User: What is the target, and where does the binder sit on it?

Target sequence: MPDPSTLRDSTQIVLAASELDGLREQLESEFTVTVFPLEHDGEEEYVRIIGSPVVIQEVAQFLTRNGVDLP

Starting antibody Fv: VH: QVQLVQSGAEVKKPGASVKVSCKAFGYTFTSNYIHWVRQAPGQGLEWVGWINPYSGKTNYAQKFQGRVTMTRDTSISTAYMELSRLRSDDTAVYYCARDSISDPDSRIWGQGTMVTVSS VL: DIQMTQSPSSVSASVGDRVTIACRASESVRNYVNWYQQRPGKAPQLLIYAADKLKSGVPSRFSGSGSGTDFTLTINSLQPEDFATYYCQQDYGASLTFGGGTKLEIK

Here is the predicted structure of the unmutated complex.
């Protein structure tokens, strides 16, 4: 599991890749973000969503609206 | 240019169903959510639900679970709301509204559809 | 669903007055609150989003504030065209909800 202090700040959201199932294409087309895979171990895959502070706030709202629970 | 055009007024009997359409013009239909909001005469705004036209995913207000169905046809850029088992307190103007999280200035409303339920 | 309790249900005020409308959420919605103005016979129009950000073209006499559960809309120096009904709305969760509305009457 990634360091909890890096899971979310004003420019990024880190979450399990599975939380984006069915959402990733819309996320990447609707918002100006970059999504990176994170490698830590093979048990659960994580991704990092990076963008400006305004965009990350909008992405958080999009994810919450779609049932993704964020820290 | 950018607009939502809704189907015309409907008069229904209690127990019937109604299906209201909302056709989008001037933008990419699948890029933004469509909300349905109703307003009974002299009353406030009541959110009915939303549909994500990209995925077809929906979410309904608890009050309408089991009675409302929201669908869309992307080939004709049209969203639909169907409300079943109508009763007199479903009499209202029903609005569709485009929501955009990334661009609040593009949040627009349809003209509204009056649905009257009377015996 | 998150409940939004709006007060007062109506207010009478004169041109030039300062009017404040309150909205309380049943649980924290952070800053995900919008304010709408609805003139008689018209669809609602967005005034404020994200609690305190004015939609473009909205006069600066309108302002919003709050976070968490308590939110306010303030109209400074009320104008005749501000006669309308005002609604708060939360869009934090998967369900969106409106407050009950505040009818602003000019007296």

Reply: The target is bacterio-opsin activator, possibly just one domain of it. The site is mostly helical, with E25, Q26, E30 and the loop residue F31 on one side, and a stretch from Q57 to G67 on the other.

Binder residues carry H: or L: for the heavy or light chain and are numbered sequentially along each; target residues have no prefix. All structures, and all verdicts on whether a mutation helps, harms or maintains binding, are computed rather than measured.

User: The first step is A to K at position L:94, where alanine only grazes T64 and R65. What happens?

Reply: The mutation is predicted to be tolerated, and the starting design remains the current lead. Lysine lies against R65 and G67, without evident benefit.

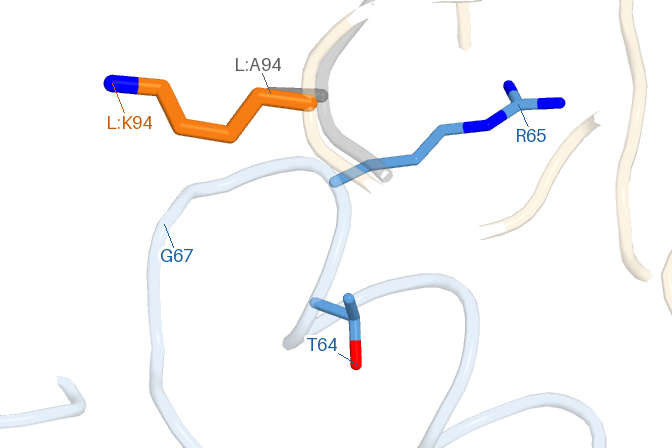
A to K at position L:94 near T64, R65 and G67, with the old side chain gray, the new one orange and target residues blue. Here and below, any dashes link polar atoms that lie close in one sampled model; only those that persist from model to model count as bonds in the text.

User: What about N to G at position H:32? The asparagine just brushes E30.

Reply: The modelled interface improves, making this the current lead. The glycine backbone hydrogen-bonds to E30, and H:S102 gains a bond to the E30 backbone. Removing the side chain probably lets both loops settle closer.

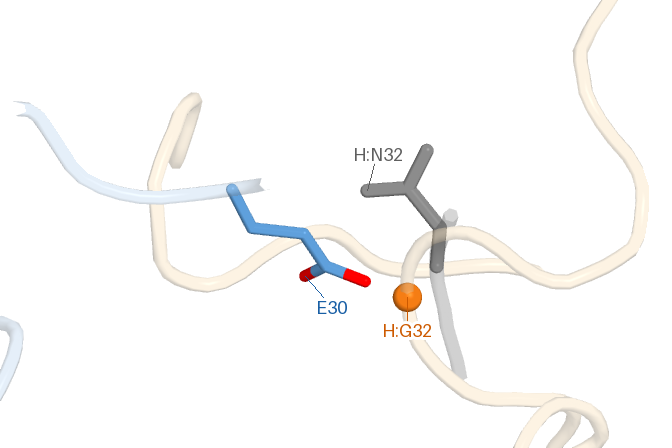
N to G at position H:32, with E30.

User: Take R to D at position L:30, D to Y at L:91 and A to Y at L:94 together. L:R30 sits near the like-charged R8, L:D91 hydrogen-bonds to Q61 and salt-bridges R65, and L:A94 skims T64 and R65.

Reply: This ranks far worse and is dropped. No reliable pose emerges, so new contacts cannot be described. Losing the charge partner of R65 is a plausible cause, but is not isolated.

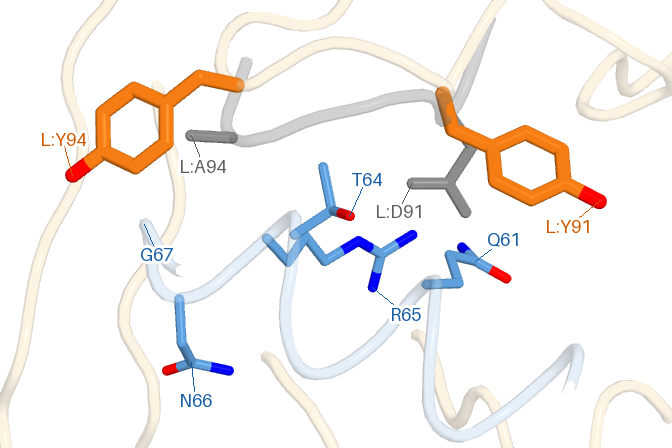
D to Y at position L:91 and A to Y at L:94, with Q61, T64, R65, N66 and G67.

User: Next are W to Q at position H:50, Y to T at H:54 and Y to S at L:32. H:W50 rests on R65, H:Y54 covers E25 and Q26 and bonds to E25, and L:Y32 lies on Q61 and bonds to the Q57 backbone.

Reply: The set is predicted to weaken binding and is not kept. H:Q50 bonds to the R65 backbone and H:N52 to N66, but H:T54 retains only Q26 and L:S32 hardly reaches Q57. Both E30 bonds disappear, as does H:Y33 packing against F62. Small polar groups seem a poor exchange for three aromatic rings.

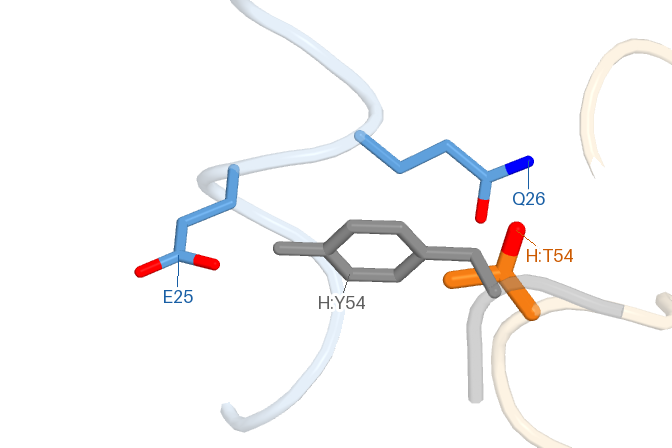
Y to T at position H:54, with E25 and Q26.

User: How does A to K at position L:94 fare on the current lead, where alanine still grazes T64 and R65?

Reply: The ranking holds about level, so alanine stays. Lysine meets G67, a peripheral contact that seems to add little.

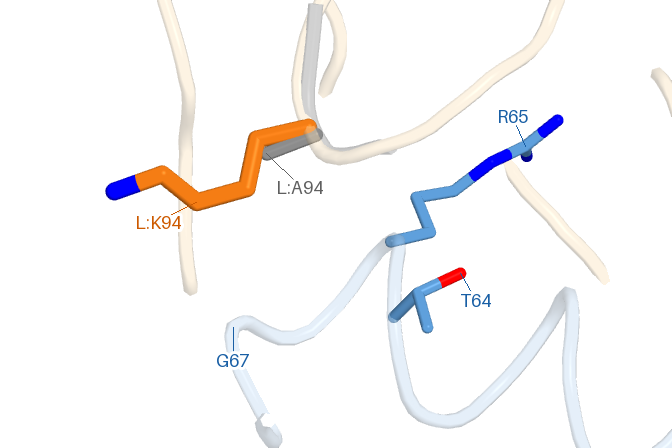
A to K at position L:94, with T64, R65 and G67.

User: And S to T at position H:102? Serine bonds to the E30 backbone and leans on F31.

Reply: The modelled interface deteriorates, and serine is retained. Threonine keeps F31, but both E30 bonds and the contact between H:Y33 and F62 are lost. Branching so near the backbone may disturb the close fit.

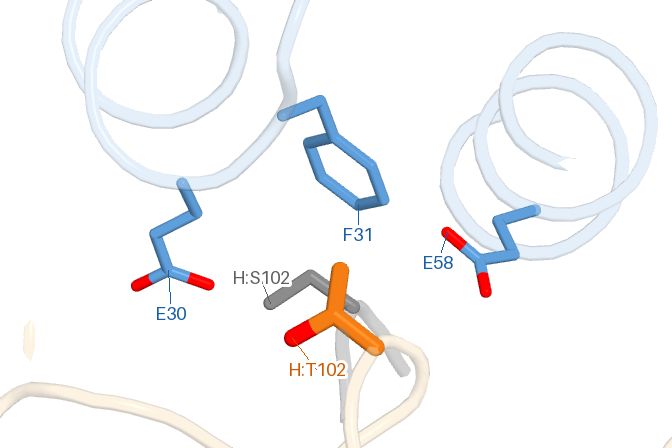
S to T at position H:102, with E30, F31 and E58.

User: What does Y to H at position H:54 do? Tyrosine bonds to E25 and lies across E25 and Q26.

Reply: Predicted binding is essentially unchanged, and so is the current lead. Histidine keeps the packing without the hydrogen bond, suggesting that bond is dispensable.

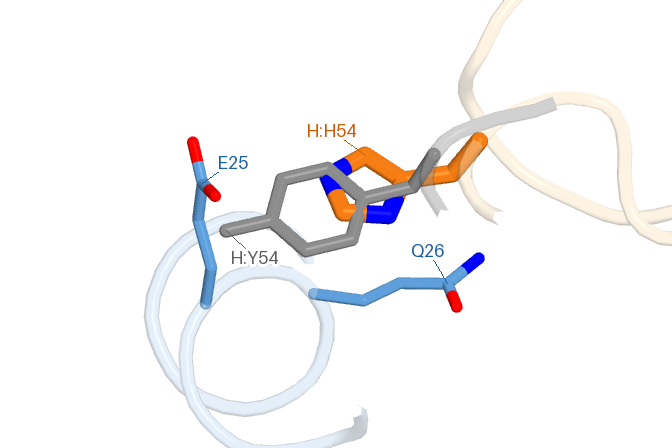
Y to H at position H:54, with E25 and Q26.

User: Consider G to N at position H:32, Y to F at L:32 and A to M at L:94. Glycine bonds to E30, tyrosine engages Q61 and the Q57 backbone, and alanine brushes T64 and R65.

Reply: The combination ranks worse and is set aside. L:F32 rests against Q57 and Q61 without a hydrogen bond, L:M94 meets R65 and G67, and both E30 bonds vanish. Reversing the earlier glycine gain probably contributes, though the missing hydroxyl may too.

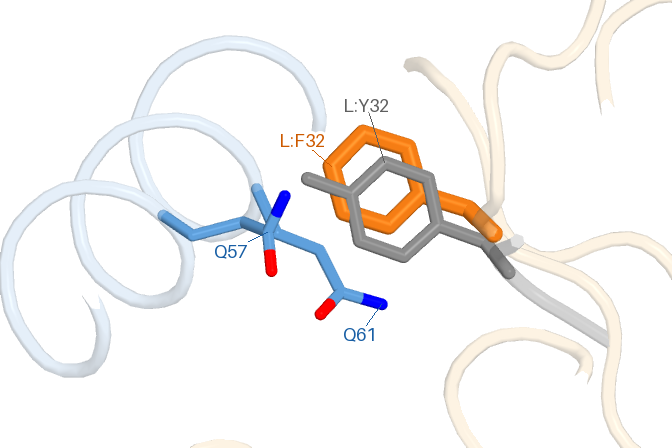
Y to F at position L:32, with Q57 and Q61.

User: How about G to L at position L:93, which has only glancing contact with T64 and R65?

Reply: It is predicted to be damaging, so glycine remains. Leucine makes the same faint contacts, which leaves the result unexplained. The loop may need glycine's flexibility.

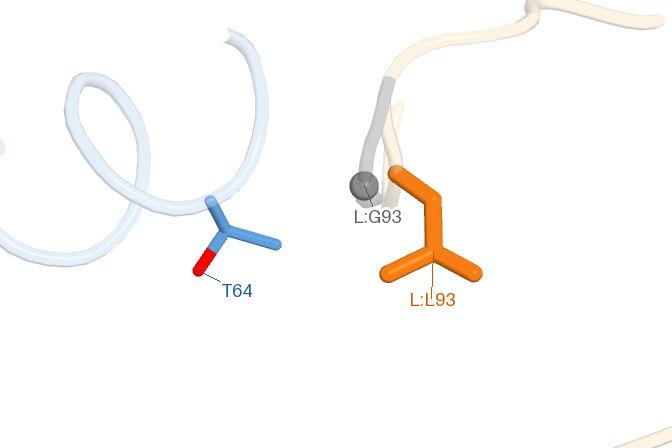
G to L at position L:93, with T64.

User: The next step is Y to F at position H:33. Tyrosine sits against F62 and R65 and hydrogen-bonds to N66.

Reply: This is predicted to strengthen binding and becomes the current lead. Phenylalanine packs against F62, R65 and N66, while H:H35 gains a hydrogen bond to R65. Shedding the hydroxyl may let the ring and its neighbours fit the helix better.

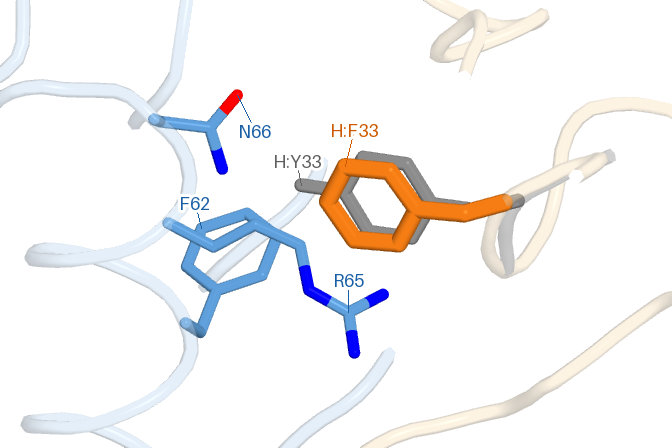
Y to F at position H:33, with F62, R65 and N66.

User: What of Y to H at position H:54, S to N at H:100 and A to K at L:94? Tyrosine engages E25 and Q26, serine has no stable contact, and alanine now rests on R65.

Reply: Together they rank about the same and are not adopted. H:H54 touches only Q26, H:N100 grazes E30, and L:K94 meets R65 and G67. Small gains and losses may cancel.

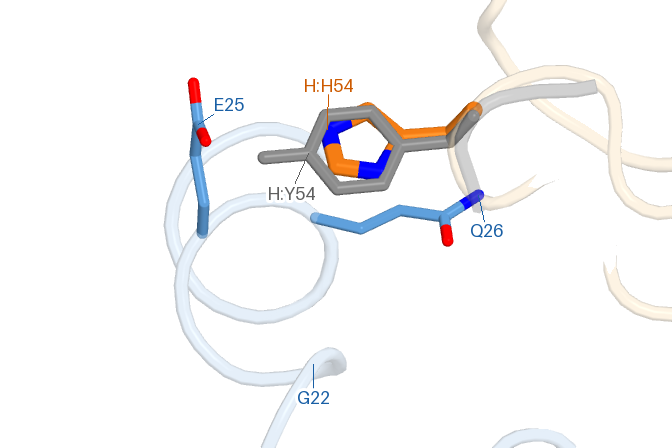
Y to H at position H:54, with G22, E25 and Q26.

User: And P to A at position H:53, with Y to H at H:54 and A to K at L:94? Proline has no stable contact, tyrosine engages E25 and Q26, and alanine rests on R65.

Reply: This ranks better, and all three enter the current lead. H:A53 makes no lasting contact, H:H54 covers E25 and Q26, and L:K94 meets G67. Replacing proline may relax the loop carrying histidine, but that mutation is not tested alone, so the credit belongs to the set.

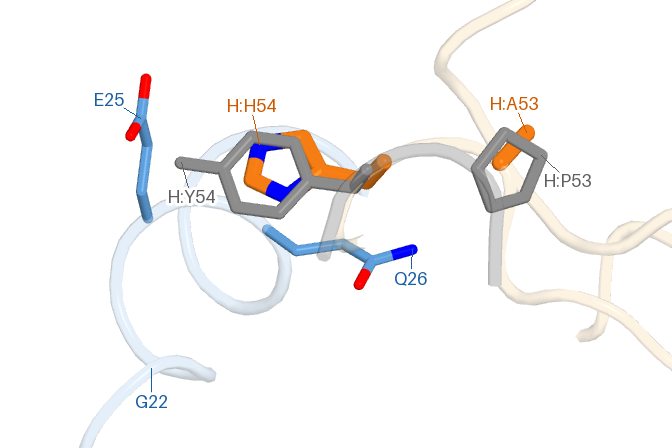
Y to H at position H:54 and P to A at H:53, with G22, E25 and Q26.

User: What happens with W to Q at position H:50 alone? Tryptophan lies against R65.

Reply: The modelled interface deteriorates sharply, so tryptophan stays. Glutamine still touches R65, both it and H:N59 bond to that residue's backbone, and H:F33 picks up N66, while H:H54 loses E25. Extra hydrogen bonds apparently cannot replace a broad aromatic face beside arginine, which may provide a cation-pi interaction.

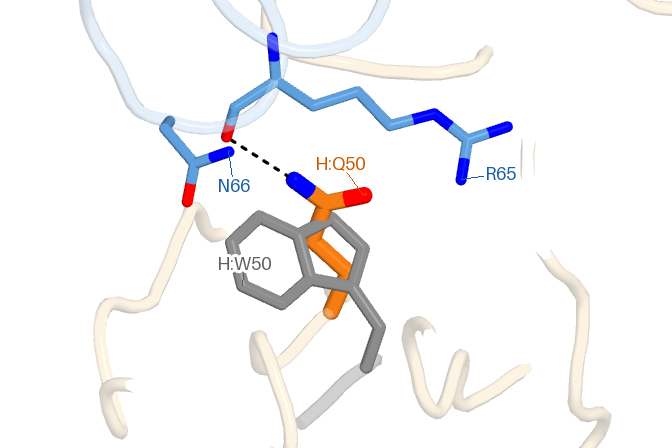
W to Q at position H:50, with R65 and N66.

User: Now take H to N at position H:54, S to R at H:102 and Y to T at L:32. Histidine contacts E25 and Q26, serine E30 and F31, and tyrosine Q57 and Q61.

Reply: The trio is predicted to weaken binding and is discarded. H:R102 preserves serine's contacts and adds E58, but H:N54 keeps only Q26, L:T32 loses the Q57 bond and scarcely reaches Q61, and H:I101 leaves F31. Lost packing is a likely cause, with no single mutation clearly responsible.

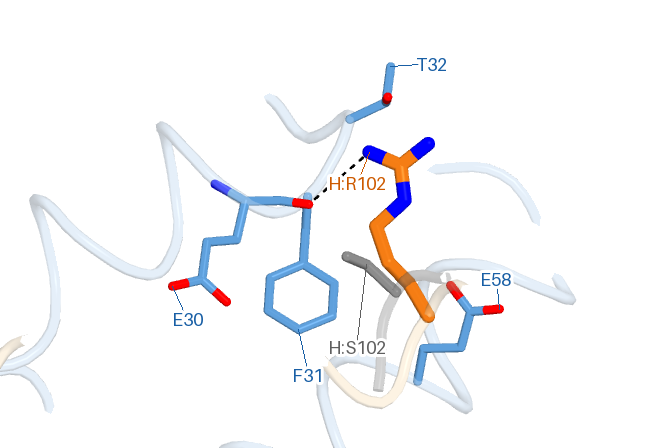
S to R at position H:102, with E30, F31, T32 and E58.

User: How does R to M at position H:107 do? Arginine has no consistent target contact.

Reply: It is predicted to be tolerated, leaving the current lead as it is. Methionine also stays clear of the target, which probably explains the indifference.

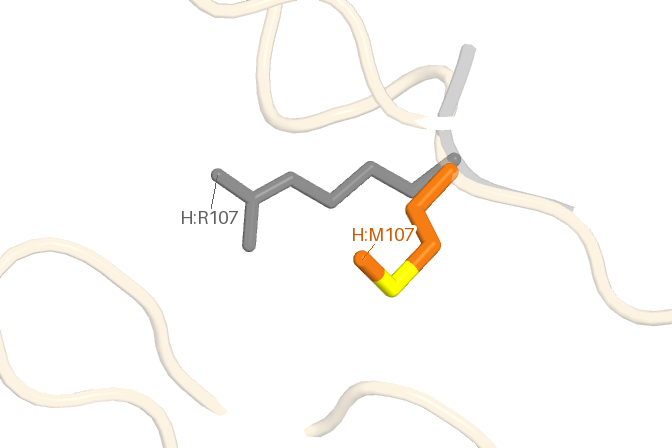
R to M at position H:107, with no target residue close enough to draw.

User: What about N to D at position H:52, R to H at L:30 and N to I at L:31? H:N52 bonds to Q26 and N66, L:R30 is near R8, and L:N31 skims Q57.

Reply: These are predicted to be severely damaging and are not carried forward. The pose is too uncertain to assign contacts. Aspartate cannot donate side-chain hydrogen bonds as asparagine does and brings charge toward an acidic helix, but the light-chain mutations could also be responsible.

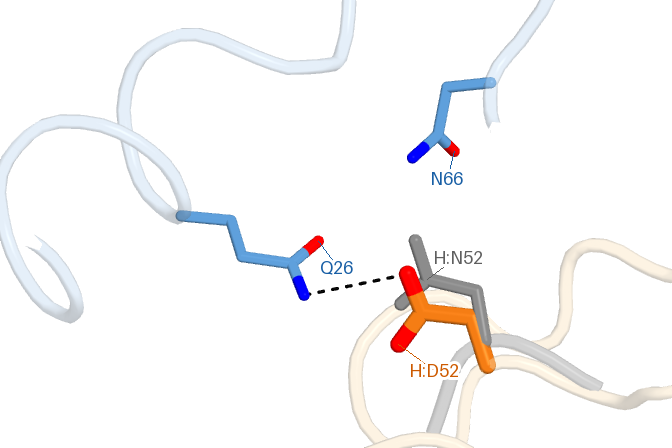
N to D at position H:52, with Q26 and N66.

User: And R to D at position L:30 alone, where arginine lies near the positive R8?

Reply: The ranking hardly moves, so arginine stays. Aspartate removes the like-charge pairing but forms no stable contact. That repulsion seems minor, which points to the tyrosines as likelier causes of the setback in the third step.

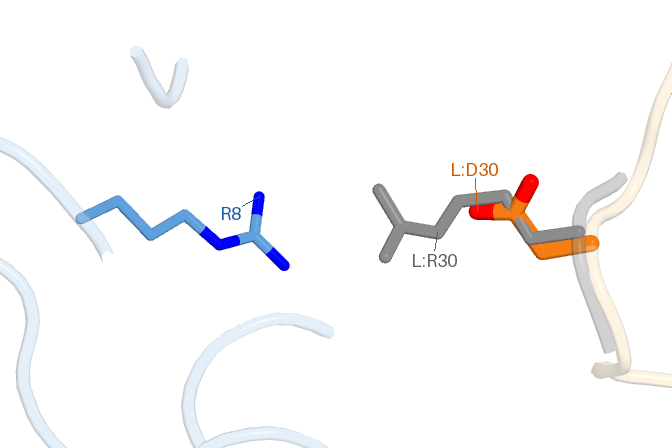
R to D at position L:30, with R8.

User: Which design is best overall?

Reply: The current lead, which ranks far better than the start and has a confidently predicted interface. It carries N to G at position H:32, Y to F at H:33, P to A at H:53, Y to H at H:54 and A to K at L:94.

Final design: VH: QVQLVQSGAEVKKPGASVKVSCKAFGYTFTSGFIHWVRQAPGQGLEWVGWINAHSGKTNYAQKFQGRVTMTRDTSISTAYMELSRLRSDDTAVYYCARDSISDPDSRIWGQGTMVTVSS VL: DIQMTQSPSSVSASVGDRVTIACRASESVRNYVNWYQQRPGKAPQLLIYAADKLKSGVPSRFSGSGSGTDFTLTINSLQPEDFATYYCQQDYGKSLTFGGGTKLEIK

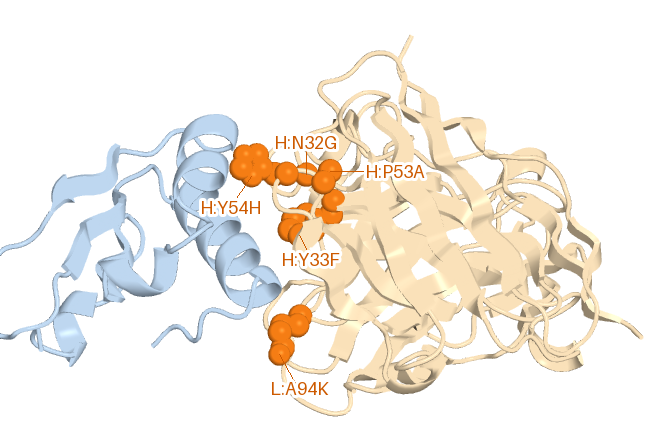
The whole final complex, with the target pale blue, the binder pale orange and side chains that differ from the start as orange spheres.

User: What does this target want from a binder?

Reply: The predictions favor surrounding R65 with aromatic faces at H:33 and H:50, acids at H:99 and L:91, and a hydrogen bond from H:H35. Hydrophobic H:I101 spans F31, F62 and their neighbours, while H:N52 bonds to Q26 and N66 and L:Y32 holds Q57 and Q61, though none of these three is probed alone. Near E30, the predictions prefer small residues: glycine at H:32 and serine at H:102. There is more freedom at H:54, L:30 and L:94.

They argue against trading H:W50 for glutamine, branching at H:102 or placing leucine at L:93, and against combinations that remove L:D91, H:N52 or L:Y32. Close fit and aromatic packing appear to matter more than simply adding hydrogen bonds.